Side-chain swaps in a minibinder for an FkbM methyltransferase domain protein

The target was Methyltransferase FkbM domain-containing protein.

Target sequence: MLPESVLQHAPVHVLDVGANPLDDEVPYVDLLDAGLARVTGFEPLPEAMERLRGLAGPHERYLPHAVGDGGRHVLHVCEEQGFSSLLRPDPMRLAHLVDFERLGRVVDEVEIDTVRLDDVPDLGPVDLLKVDVQGSELAVLRSGEHALERVLAVQLEMGFWPLYEGQPTAGELDAQLRSMGLMPLQVVQHRTWPLAPTQWADPWEHDSRQIVESDVLYVRDPAGLAVRDLAVLALVADIGYRHRGLARRCLRLLDECGRGDLEAQYVSRLGRHYG

Starting binder sequence: MSFLKRIYQQRDHDRRDERDAERGLTREERLREKRMKRKYNTVDFLHFAMGMPLDEAKRLVLK

Every structure and binding effect described here was computed rather than measured.

1. N41H in the binder was expected to raise affinity for the target greatly. In the binder's second helix, N41 had only grazed target R242 and H273. Histidine rested against R242 and hydrogen-bonded to target D238, although binder A49 lost contact with target L251. The larger polar side chain probably bridged a gap that asparagine could not. This variant became the parent sequence.

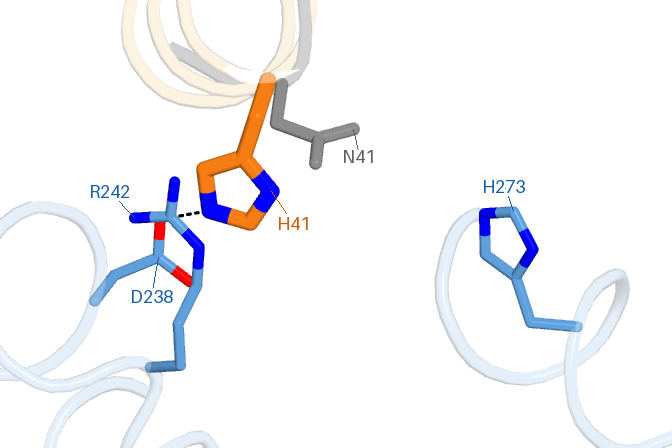
N41H beside target D238, R242 and H273, with the old side chain in gray, the new one in orange and target residues in blue. Throughout, dashed lines are the polar contacts of just the one model drawn; the discussion ignores those that don't recur across predictions.

2. With F3Y swapped in, the binder was predicted to bind much like the parent sequence. F3, in the first helix, sat among target E80, F83, F100, L103 and W193. Tyrosine kept those neighbors and added a backbone hydrogen bond with target G82, while binder M1 shifted toward target F83 and F100. Either ring seemed to suit this mostly hydrophobic patch, and F3 stayed.

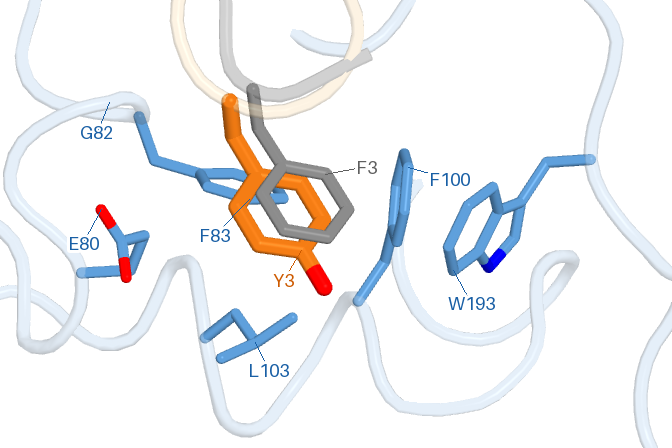
F3Y among target E80, G82, F83, F100, L103 and W193.

3. Given M50Y and E56K, the binder was expected to bind the target far worse. M50, in the second helix, nestled against target L2, A231 and L235. Tyrosine kept these contacts and reached target L7, but traded a backbone hydrogen bond with L2 for a bond to the backbone of A231. In the third helix, K56 formed a salt bridge with target E4, where E56 had no lasting contact. The rigid ring may have fitted less well than flexible methionine, but neither swap was tested alone. Both were dropped.

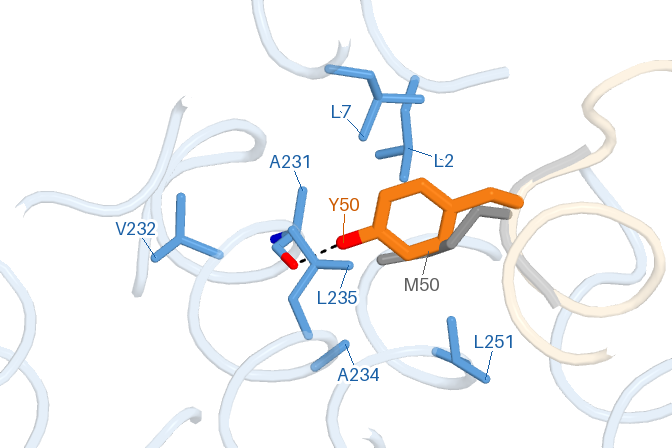
M50Y near target L2, L7, A231 and L235.

4. In the K5H variant, predicted recognition of the target was about equal to that of the parent sequence. K5, in the first helix, formed salt bridges with target D23 and D215 but also sat near the positive target K130. Histidine kept only the contact with target R191. Relief from repulsion may have offset the lost attraction. The parent sequence retained K5.

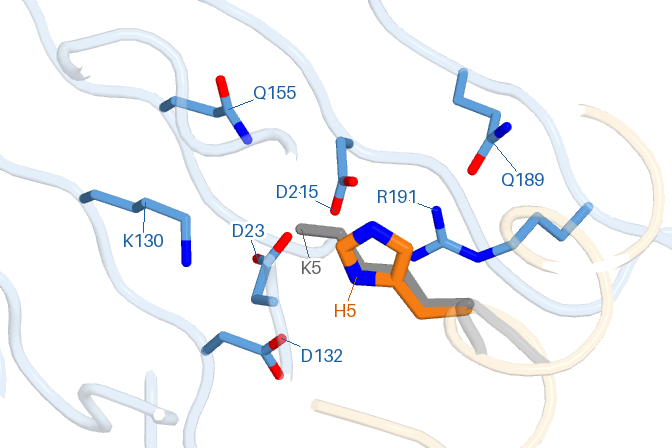
K5H with target D23, K130, R191 and D215.

5. Engineered into the parent sequence, I7V roughly preserved modelled binding. Both side chains leaned on target W204 from the first helix, so isoleucine's extra methyl group apparently added little. The swap was not kept.

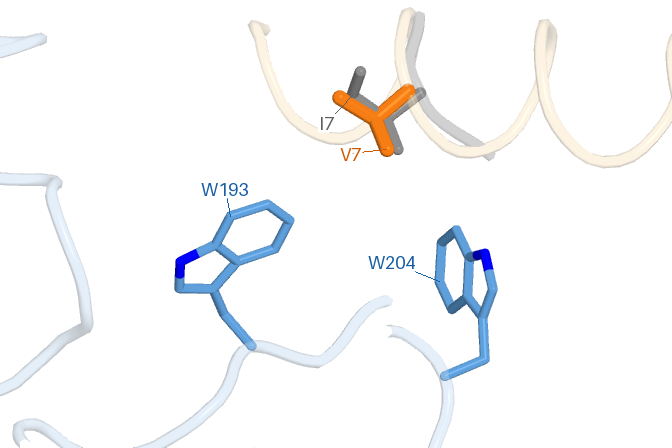
I7V beside target W193 and W204.

6. M1P and S2R in the binder were expected to leave affinity about intact. At the N-terminus, proline touched target F83 and L163, whereas methionine had met N20, L22 and D23. Arginine gave up serine's hydrogen bond to target E213 for bonds with target G18, G82, D132 and Q134. Farther away, binder D44 lost its salt bridge with target R269. Gains and losses may have cancelled, and neither swap was carried forward.

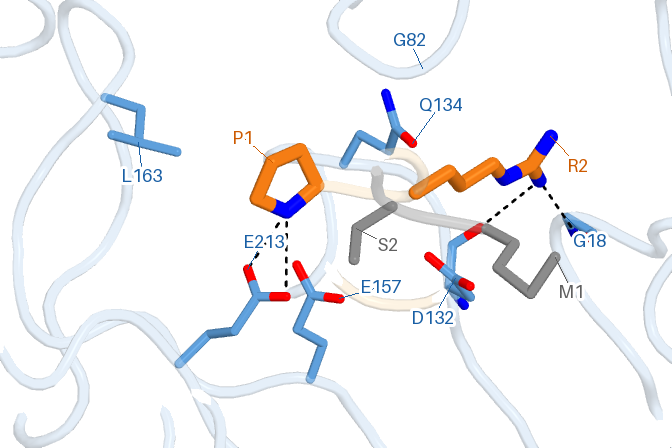
M1P and S2R with target G18, G82, D132, Q134, L163 and E213.

7. With K34E and A49G swapped in, the design ended up a stronger predicted binder. Both positions lay in the second helix, and residue 34 had no stable target contact before or after. A49 had rested on target Y266, while glycine only skimmed L251, L262 and Y266, and binder F45 gained contact with target A247. Losing a methyl group might have let the helix settle, or the charge reversal might have helped indirectly, but the effects could not be separated. Both swaps entered the parent sequence.

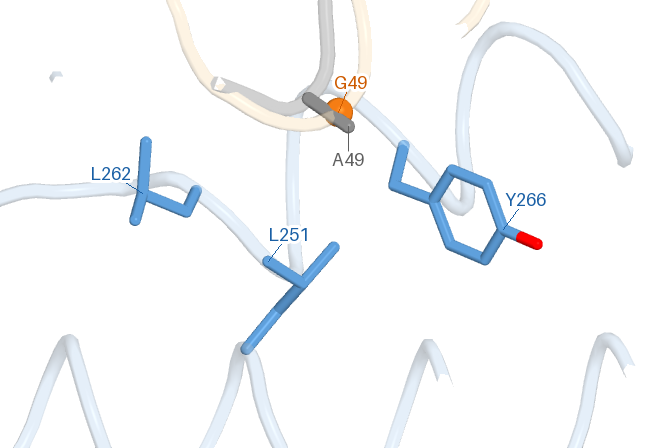
A49G near target L251, L262 and Y266.

8. Given F45R, the binder was predicted to bind far worse. From the second helix, F45 filled a largely nonpolar pocket formed by target A234, L235, D238, I239, A247 and Y266. The arginine variant could not be placed reliably, so its contacts were unknown. A charged group was plausibly a poor substitute for the ring, even with D238 nearby. F45 stayed.

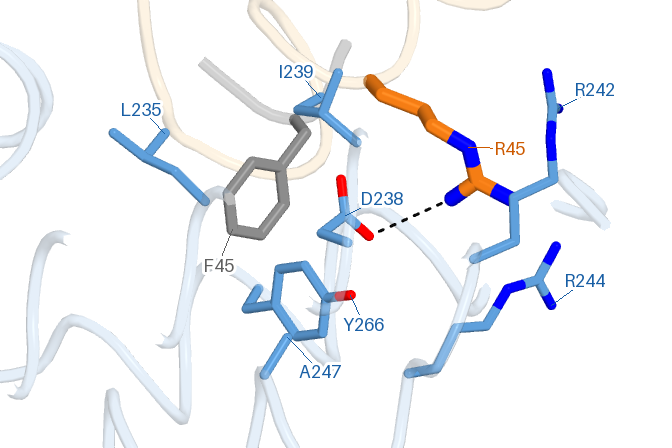
F45R with target L235, D238, I239, A247 and Y266.

9. In the K63R variant, computed recognition of the target was essentially unchanged. The C-terminal lysine only brushed target D33 and A34, and arginine found no lasting partner, so there was probably little to gain or lose. The parent sequence stood.

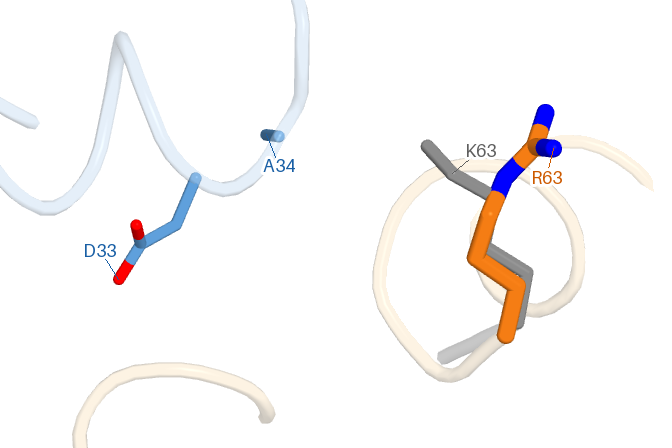
K63R near target D33 and A34.

10. Engineered into the parent sequence, L46F sharply loosened predicted binding. L46, in the second helix, lay against target L36. Phenylalanine also reached target L7 and L235, but the neighboring binder F45 lost contact with target A247. Despite touching more of the target, the bulkier ring may have pushed the helix out of a snug fit. The swap was discarded.

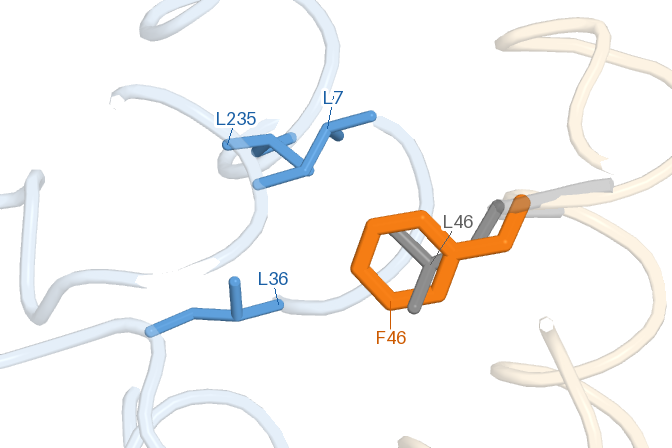
L46F among target L7, L36 and L235.

11. D20A in the binder was expected to raise affinity for the target. Neither residue at this first-helix position made a persistent target contact, so the contacts did not explain the gain. Alanine favors helices more than aspartate does and may have steadied the binder's fold. The swap joined the parent sequence.

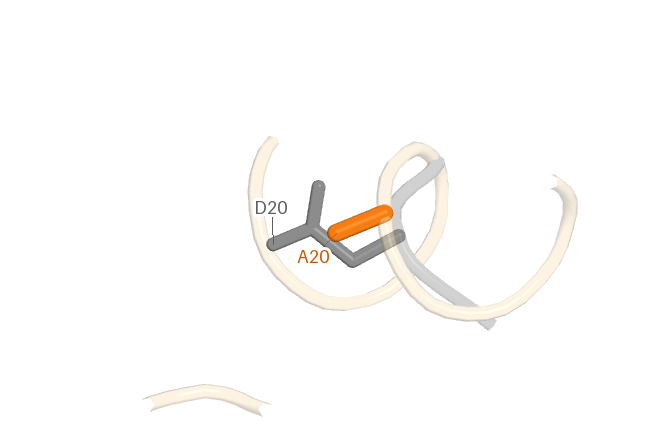
D20A, with no target residue close enough to draw.

12. With S2R swapped in alone, the binder was modelled as binding much like the parent sequence. This N-terminal position again lost its hydrogen bond to target E213. Arginine instead formed a salt bridge with target E43 and hydrogen bonds to the target backbone at G18 and A19, while binder M1 moved toward target F83 and F100. It looked like an even trade, and S2 stayed.

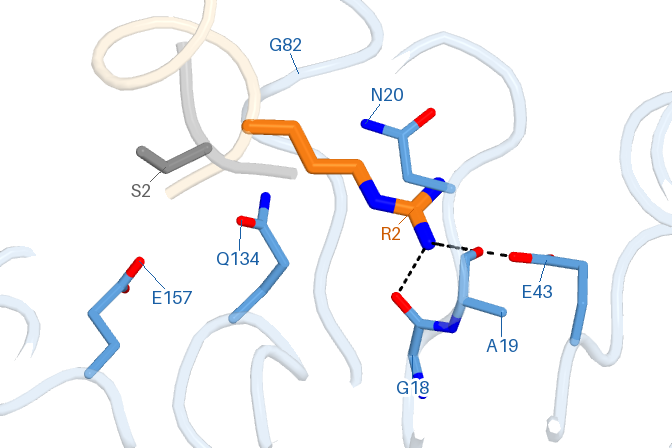
S2R with target G18, A19, N20, E43 and Q134.

13. Given K63I, the binder was expected to bind about as well as before. Lysine had made glancing contact with target D33, and isoleucine engaged nothing consistently. As with K63R, the C-terminus seemed to contribute little, and the swap was left out.

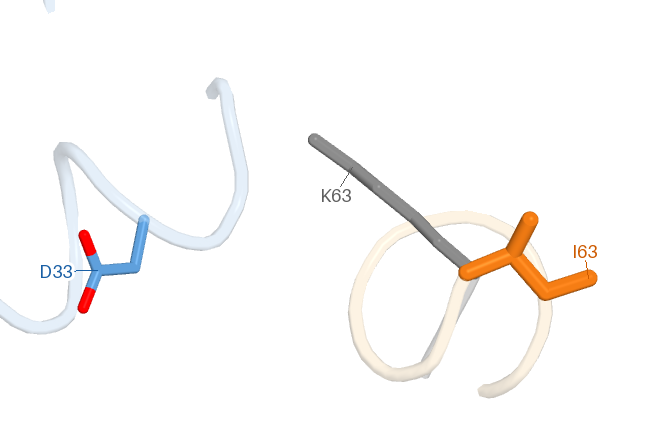
K63I near target D33.

14. In the E56R variant, predicted recognition was on a par with the parent sequence. Arginine reached from the third helix to form a salt bridge with target E4, where glutamate had no regular partner, and binder M1 shifted again. An exposed charge pair often earns little in water. Since E56K had made the same bridge, this hinted that M50Y caused the loss in variant 3. E56 stayed.

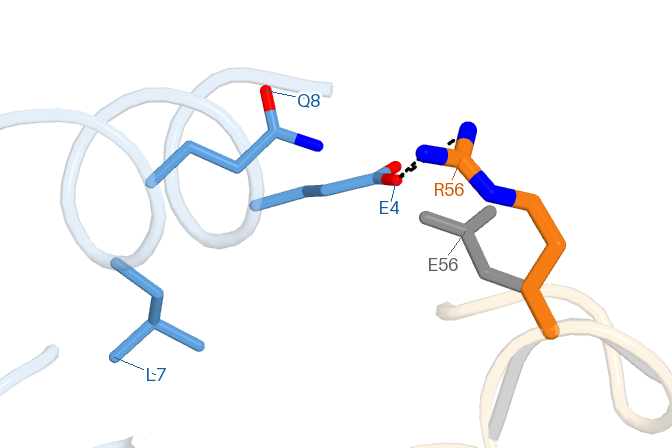
E56R beside target E4, L7 and Q8.

15. Engineered into the parent sequence, F3T largely preserved computed binding. In the first helix, threonine still touched target E80 and F83 and hydrogen-bonded to the backbone of target G82, but lost the ring's contacts with F100, L103 and W193. Binder I7 picked up W193, which, along with the new bond, may have compensated. The swap was not adopted.

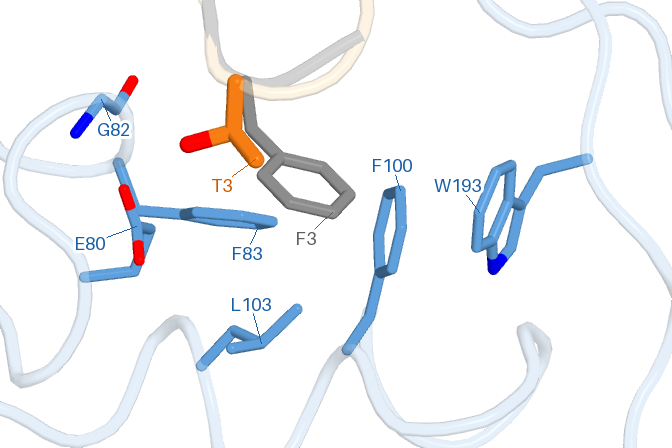
F3T among target E80, G82, F83, F100, L103 and W193.

The best design was variant 11, carrying D20A, K34E, N41H and A49G. It was predicted to bind far better than the start, with a confidently modelled interface.

Final binder sequence: MSFLKRIYQQRDHDRRDERAAERGLTREERLREERMKRKYHTVDFLHFGMGMPLDEAKRLVLK

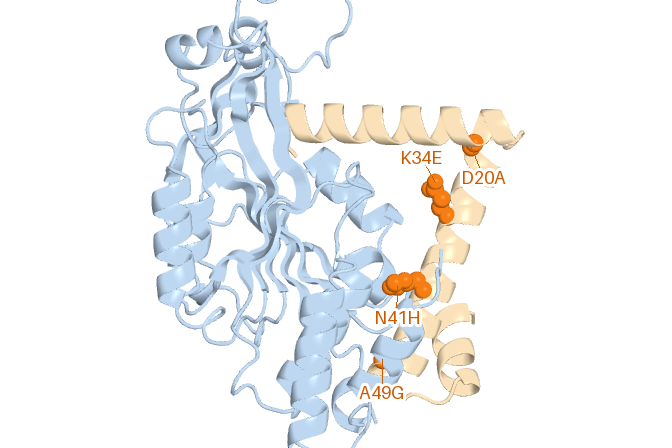
The final complex, with the target in pale blue, the binder in pale orange and side chains that differ from the start as orange spheres.

Against this target, the predictions were most sensitive to the binder's second helix. They favored histidine at 41, reaching target D238 and R242, phenylalanine at 45 in the pocket around target L235, I239 and Y266, and leucine at 46 against target L36. Methionine at 50, beside target L2, A231 and L235, looked preferable to tyrosine on less direct evidence. They also favored alanine at 20, away from the interface, and E34 with G49 as a pair.

The first helix supplied another contact surface, with binder L4 against target F100 and W193, Y8 against target R191 and W204, and R6 and R16 paired with target E80 and E25, though none of these was varied. Binder positions 1, 2, 3, 5, 7 and 63 tolerated the swaps tried, as did 56 with arginine, and added hydrogen bonds or salt bridges did not reliably help. The predictions argued against replacing the ring at 45 with a charged side chain, and against crowding an aromatic ring into 46 or, probably, 50.